The target is a thioesterase domain-containing protein from Alphaproteobacteria, possibly just one domain of it: MSSEYERLLRETAAAIPYLAFLGIRFETAGNELTGVLPYAPDLIGNPLIPALHGGVTAAFLEVTAITGLVWSGLRQGVIAVQAPVILPKTIDLTIDYLRPGTARDAFARARINRSGRRYASVHVEAWQDEPDRPFAQATGHFLMQRG

The starting binder is a 126-residue nanobody: DVQLVESGGGLVQAGGSLRVSCAASGRTLSGYDFGWFRQAPGKEREFVAAINWARGFTYYADSVKGRFTISRDSAKNTVYLQMNSLKPEDTAVYYCAATDNIFYDAIFRADEQDYWGQGTQVTVSS

This is the structural model for those sequences.
């Protein structure tokens, strides 16, 4: 059964066409939001390993960070449920490719380092086996929109 | 709106095969997951299989894994369910459904689908 916050996030995500293009989905467990990147063969960048394309991994991390900020803002009441939700805008994203992402589903989770009225800092990690063994991570800074 | 029309149902003996089709029309399909659900008499609709239109990744209920294959043909805007090694317990009305919900669990839930077809009867005799 969808919660009110899940419904609002679904409506907000319609403004992220890249999410639909990559087939990114989300899972919830209490307050936790986990991004899911289902595997498809055309997501491979290095066919010899094979390894997920670095650009695909970067997009997955960015979308997860943005969606995580919106999710946190909705649940904390910082984002009004009755006004149009305005997506955070990426200022920067610094990505560490720790090991090859393999030809399997990937998962990601954002942690908000700091979130203010105008700016937020987010750490996001992607994994395939265990959350504490990520294959990629990023720190990003985002412009938060005033209502 | 997305409109869904199923076809290809019928009577088949146990161990046999059948392919059902779901023709989709309306808006752009790229954001949608398309699913097959089935309803046996006196039971609730249950998830069978799903495919993401844009990327082609697939999902199967445990009861049909290895026997059923979902696929799509983008040129015909059609989703297929190839059902092999059919069993009497597969007897049901098979419904095509679609959702653009971003939450993973919505794919598997009948109450989270946005569009439904009219259904096609599949009957498996012993």
């Amino acid at each position: 059964m969808s919660s009110e916050y899940e419904r609002l996030l679904r409506e907000t995500a319609a403004a992220i066409p890249y999410l639909a293009f990559l087939g990114i989905r989300f899972e919830t467990a209490g307050n936790e939001l986990t991004g899911v990147l289902p595997y498809a063969p055309d997501l491979i960048g290095n066919p010899l390993i094979p390894a997920l394309h670095g650009g695909v991994t970067a997009a997955f991390l960015e979308v997860t960070a943005i969606t995580g900020l919106v999710w946190s803002g909705l649940r904390q009441g910082v984002i009004a449920v009755q006004a149009p939700v305005i997506l955070p805008k990426t200022i920067d994203l610094t990505i560490d490719y720790l090991r090859p992402g393999t030809a399997r589903d990937a998962f990601a989770r954002a942690r908000i380092n700091r979130s203010g009225r105008r700016y937020a800092s987010v750490h996001v990690e992607a994994w395939q086996d265990e959350p504490d063994r990520p294959f990629a991570q990023a720190t990003g800074h985002f412009l938060m929109q005033r209502g | 709106d997305v409109q869904l029309v199923e076809s290809g149902g019928g009577l088949v003996q146990a161990g046999g095969s059948l392919r059902v089709s779901c023709a989709a029309s309306g808006r752009t399909l790229s954001g949608y997951d398309f699913g097959w659900f089935r309803q046996a008499p006196g039971k609730e609709r249950e998830f069978v299989a799903a495919i993401n239109w844009a990327r082609g990744f697939t999902y199967y209920a445990d009861s049909v894994k290895g026997r059923f294959t979902i696929s799509r043909d983008s040129a015909k805007n059609t989703v297929y369910l190839q059902m092999n090694s059919l069993k009497p317990e597969d007897t049901a009305v098979y419904y095509c459904a679609a959702t653009d919900n971003i939450f993973y669990d919505a794919i598997f839930r009948a109450d989270e689908q946005d569009y439904w077809g009219q259904g096609t009867q599949v009957t498996v005799s012993s």

The site spans target helices, including L9, R10, A13 and F21, a strand running through R25 to T28, and a loop carrying P38. Numbering is sequential along each chain, not by an antibody scheme. All structures and binding changes here are computed predictions, not laboratory observations.

## Variant 1: S30F and F57V

Q: Do the binder substitutions S30F and F57V affect binding?

A: They seem to: predicted binding improves. In CDR1, S30 only grazes target A20, whereas F30 rests against A20 and F21, plausibly burying more nonpolar surface. In CDR2, the smaller V57 keeps target P38 but gives up G23. Binder R55 also gains a hydrogen bond to the backbone of target F21. This variant alone cannot apportion the credit, and both substitutions enter the working design.

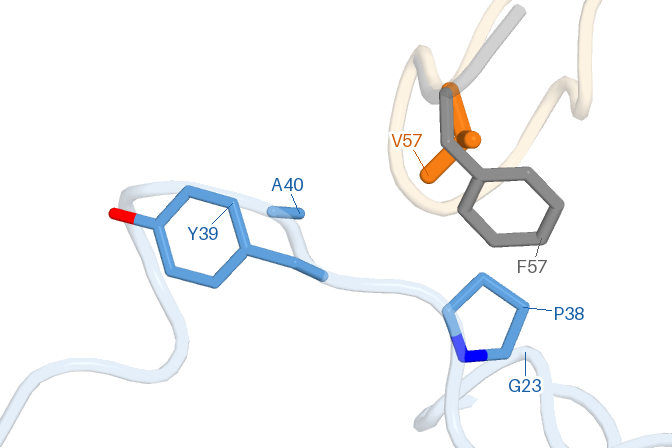
F57V near target G23 and P38, with the old side chain gray, the new one orange and target residues blue. Only one of the repeated predictions is pictured each time, with dashes for its possible hydrogen bonds; the text follows the consensus of the predictions, so the two can differ.

## Variant 2: I102F

Q: Is the working design improved by I102F in CDR3?

A: It appears not; predicted binding worsens greatly. I102 nestles among target L9, R10, A13 and F26, and its backbone hydrogen-bonds to that of F26. The variant cannot be placed reliably, so crowding by the ring is only a guess. I102 stays.

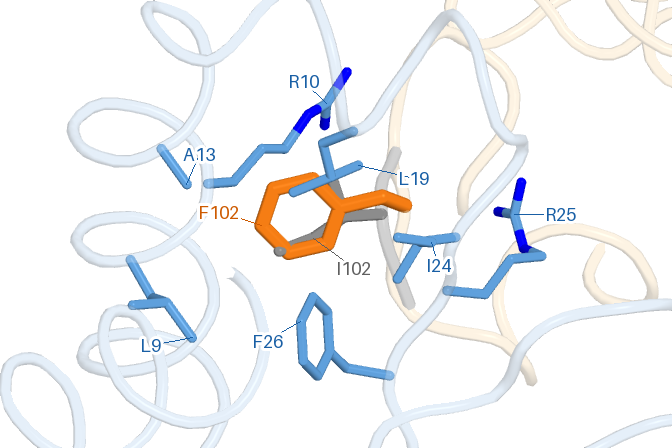
I102F amid target L9, R10, A13 and F26.

## Variant 3: Y104I

Q: After Y104I in CDR3, does the binder attach better?

A: Yes, it is predicted to attach better. In the working design, Y104 lies against target R25 and forms a backbone hydrogen bond with F26. I104 keeps both and also touches E27, as tyrosine does in the starting design. An aliphatic side chain may sit more comfortably along this strand. Y104I is carried forward.

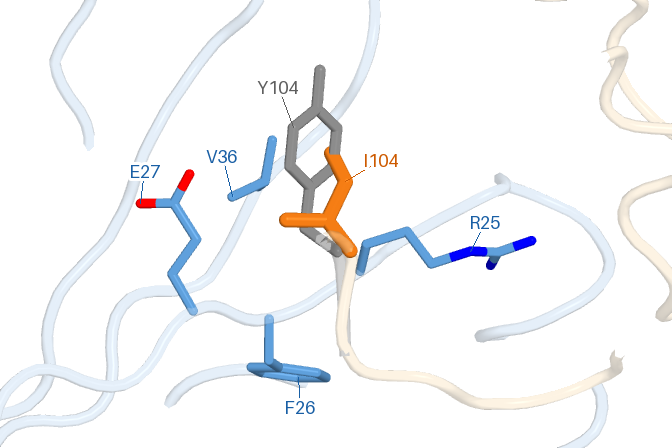
Y104I beside target R25, F26 and E27.

## Variant 4: V57F

Q: How is binding affected by V57F, which restores the original CDR2 residue?

A: Hardly at all, by prediction. The ring regains target G23 and keeps P38, to no evident benefit. This suggests that S30F drives the gain in variant 1, although position 104 now differs too. V57 stays.

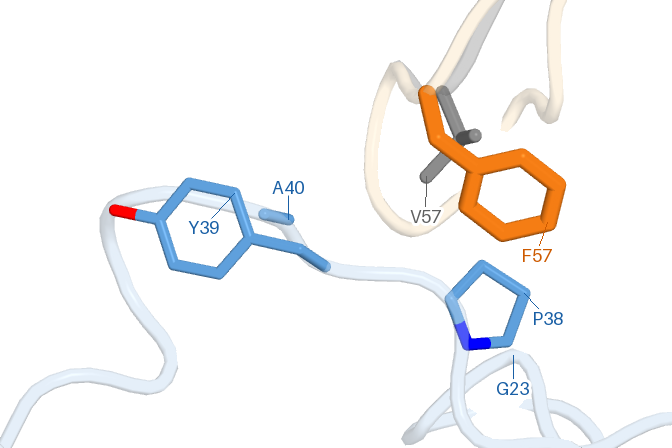
V57F near target G23 and P38.

## Variant 5: I102F

Q: With I104 now present, is the I102F version a better binder than the working design?

A: No, it is predicted to be far poorer. F102 retains target L9, A13 and F26, including the backbone bond, but exchanges R10 for L19. A broad, flat ring probably fits between helix and strand less well than isoleucine, which is retained.

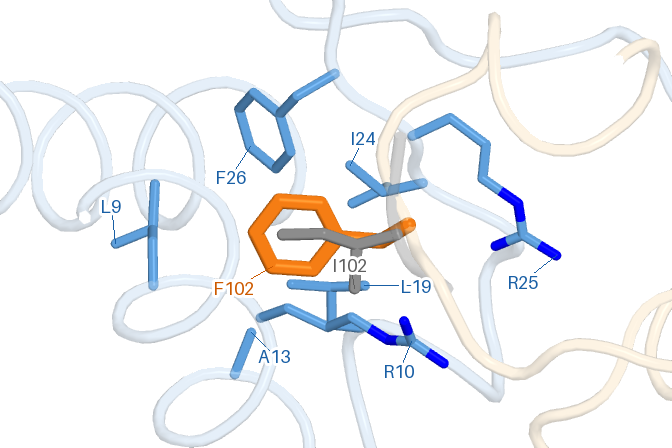
I102F with target L9, R10, L19 and F26.

## Variant 6: I104L

Q: Does I104L affect how the binder holds the target?

A: It doesn't appear to; predicted binding is about the same. Like isoleucine, leucine lies against target R25 and E27 and keeps the backbone bond to F26. Either isomer presumably suits the nonpolar stems of those charged side chains. I104 stays.

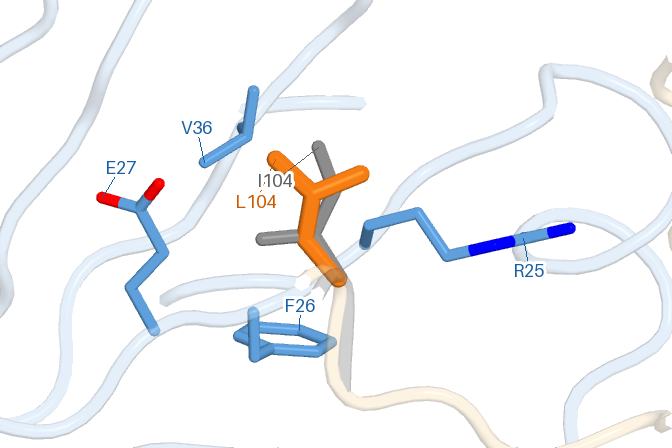
I104L alongside target R25, F26 and E27.

## Variant 7: I102L

Q: Is the binder improved by I102L?

A: It appears not; computed binding is much worse. Isoleucine contacts target L9, R10, A13 and F26, but the leucine variant has no trustworthy placement to compare. Since these side chains match in size, the position of the branch may matter here. The substitution is dropped.

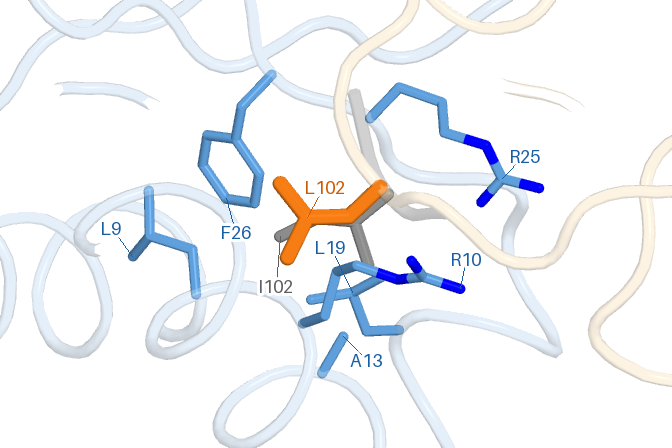
I102L among target L9, R10, A13 and F26.

## Variant 8: D33S

Q: Does the binder attach better after D33S in CDR1?

A: No, it is expected to attach far less well. D33 forms a salt bridge with target R25, while neutral serine offers only a hydrogen bond. The arginine seems to need an opposite charge, beyond a merely polar partner. D33 stays.

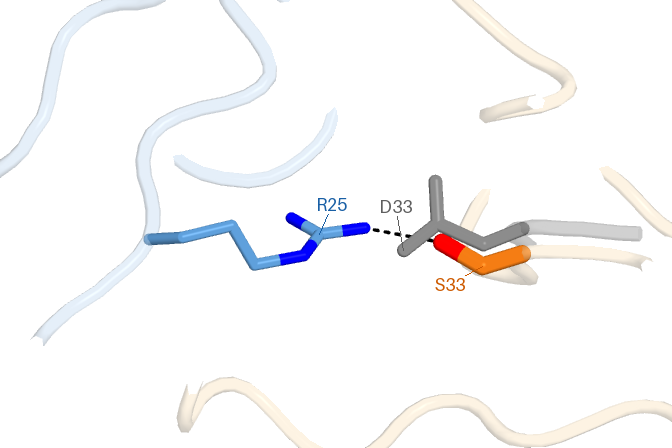
D33S next to target R25.

## Variant 9: I102T

Q: How is binding affected by I102T?

A: Very negatively, in the prediction. Threonine keeps target A13, F26 and the backbone bond but loses L9 and R10. It branches like isoleucine yet is shorter and polar, so branching alone appears insufficient without nonpolar reach. I102 is kept.

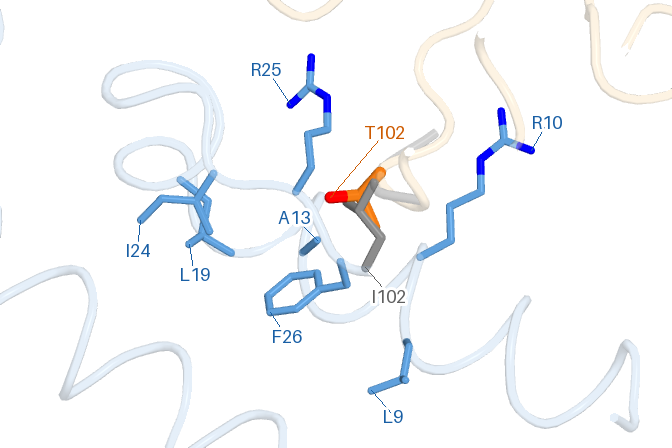
I102T with target L9, R10, A13 and F26.

## Variant 10: Y59E and N101G

Q: Is the version with Y59E and N101G better than the working design?

A: No, it is modelled as a far poorer binder. Y59 in CDR2 only brushes target P38, and N101 in CDR3 leans on R10. How the variant sits is uncertain, so contacts cannot explain the loss. Glutamate adds charge and glycine loosens the backbone, and either could contribute. Neither is kept.

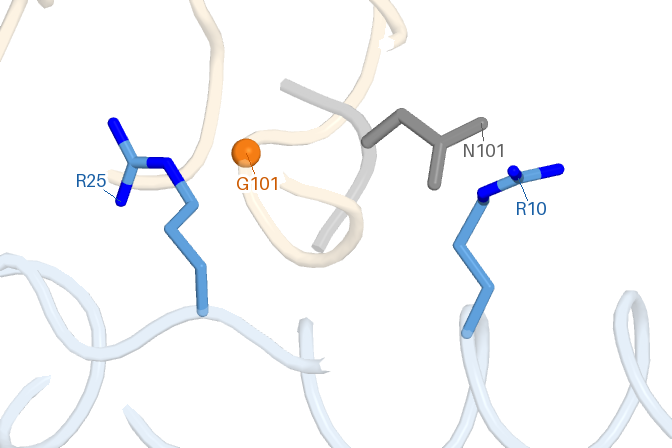
N101G with target R10 and R25.

## Variant 11: N101P and I102F

Q: Do N101P and I102F together affect binding?

A: They seem to: predicted binding weakens sharply. The original residues both touch target R10, while their replacements cannot be located with confidence. Proline restricts the backbone, but I102F alone is already costly, so proline's own effect is unknown. Both are discarded.

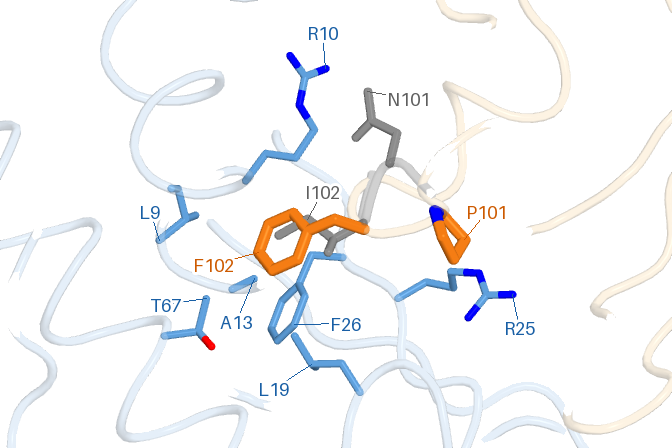
N101P and I102F near target L9, R10, A13 and F26.

## Variant 12: I104F

Q: Is the binder improved by I104F?

A: It appears not; predicted binding worsens. Phenylalanine keeps target R25 and the backbone bond to F26 but loses E27. Taken with tyrosine and leucine, this suggests that the strand prefers aliphatic side chains to aromatic ones here. I104 remains.

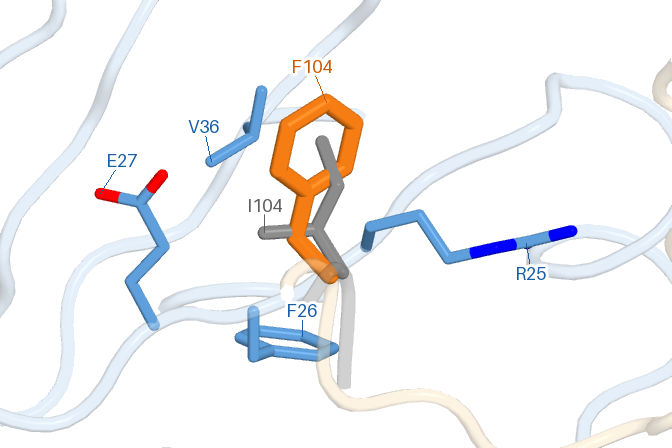
I104F beside target R25, F26 and E27.

## Variant 13: V57L

Q: After V57L, does the binder attach better than before?

A: No, its computed attachment is much weaker. Both residues rest on target P38, so the contacts offer no explanation. Nor does size alone, since the larger phenylalanine is tolerated. V57 stays.

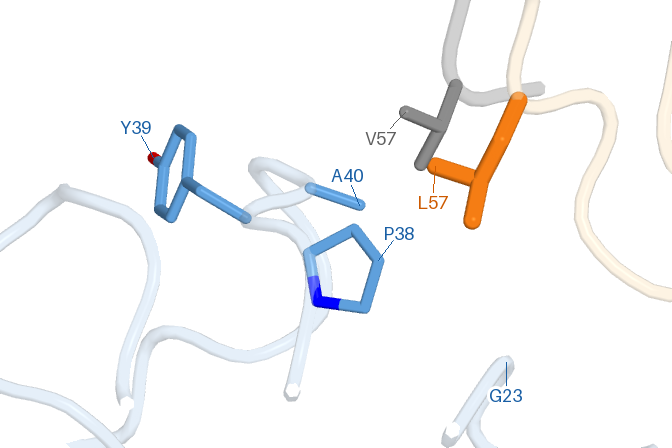
V57L near target G23 and P38.

## Variant 14: D100L

Q: How is binding affected by D100L in CDR3?

A: Negatively, with a large predicted loss. The salt bridge from D100 to target R10 disappears, and leucine meets A14 instead. That nonpolar contact apparently cannot replace the charge pairing. D100 is retained.

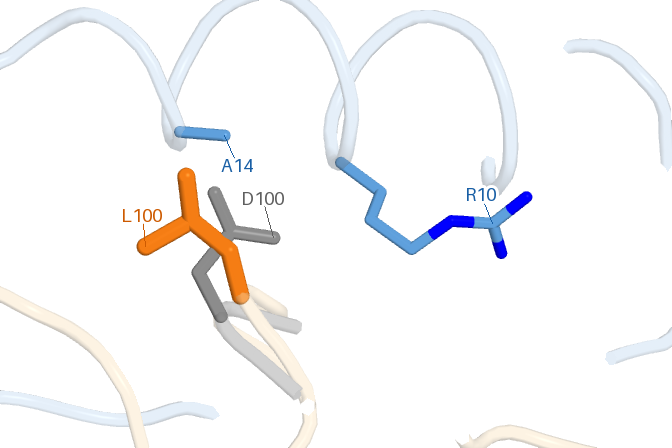
D100L with target R10 and A14.

## Variant 15: G31S and I102F

Q: Do G31S and I102F make a better binder than the working design?

A: No, they make a far poorer one by prediction. In CDR1, G31 skims target A20 and R25, and serine skims only A20. F102 loses target L9, R10 and its packing against F26, while gaining L19 and keeping the backbone bond. Binder F30 also loses target F21, and binder I104 loses R25. I102F could account for the decline, leaving serine's part unclear. Neither is adopted.

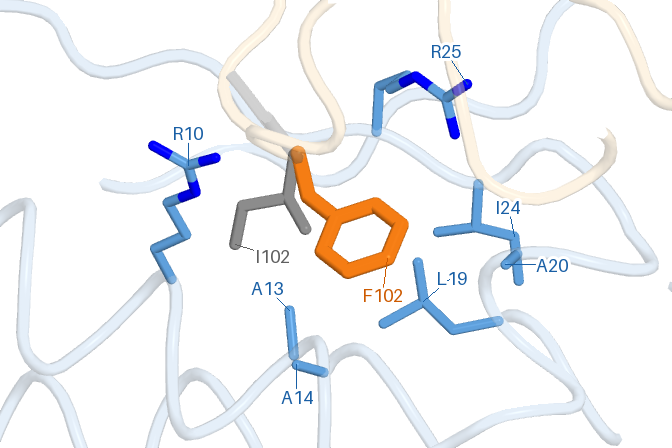
I102F near target R10, A13 and L19.

## Variant 16: R55L and I102F

Q: Do R55L and I102F change how the binder binds?

A: They seem to: modelled binding weakens greatly. In CDR2, L55 still touches target L22 and A40 but lacks arginine's salt bridge to D42 and hydrogen bond to the F21 backbone. F102 keeps isoleucine's partners and adds L19. The lost polar contacts may matter, but their cost cannot be separated from that of I102F. Both are dropped.

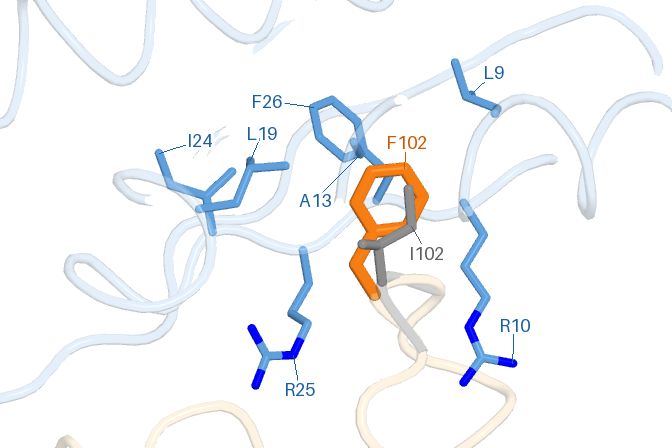
I102F amid target L9, R10, A13, L19 and F26.

## What this target wants

The best design overall carries S30F, F57V and Y104I. It is predicted to bind far better than the starting nanobody, with a confidently modelled interface.

Its sequence is: DVQLVESGGGLVQAGGSLRVSCAASGRTLFGYDFGWFRQAPGKEREFVAAINWARGVTYYADSVKGRFTISRDSAKNTVYLQMNSLKPEDTAVYYCAATDNIFIDAIFRADEQDYWGQGTQVTVSS

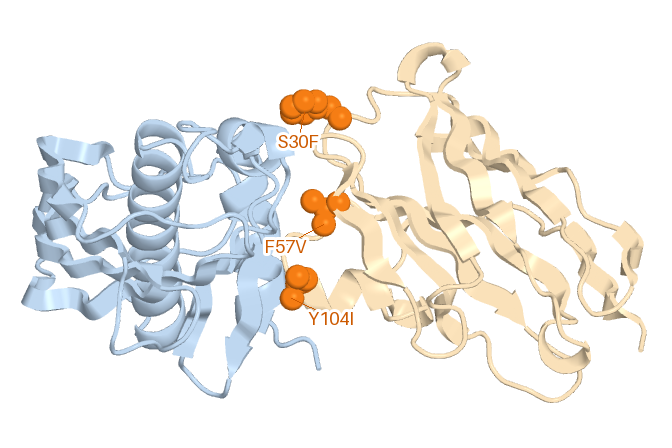
The final complex, with the target pale blue, the binder pale orange and side chains that differ from the start as orange spheres.

The predictions favor a CDR3 that pairs with the backbone of target F26 through binder positions 102 and 104. At 102 they favor isoleucine, with phenylalanine, leucine and threonine all far behind. At 104 they favor isoleucine or leucine over an aromatic ring. Between them, binder F103 contacts target E6, L9, F26 and T28, though no variant tests it.

Around this core, the predictions favor negative charges facing the target's arginines, with binder D33 opposite R25 and D100 opposite R10. The neutral replacements tried at these positions are best avoided. Binder D114 also pairs with target R10, and binder R55 with D42, but neither is tested alone.

Phenylalanine at binder position 30, against target A20 and F21, is probably helpful. At binder position 57, over target P38, the predictions favor valine or phenylalanine and strongly disfavor leucine, even though it touches the same residue.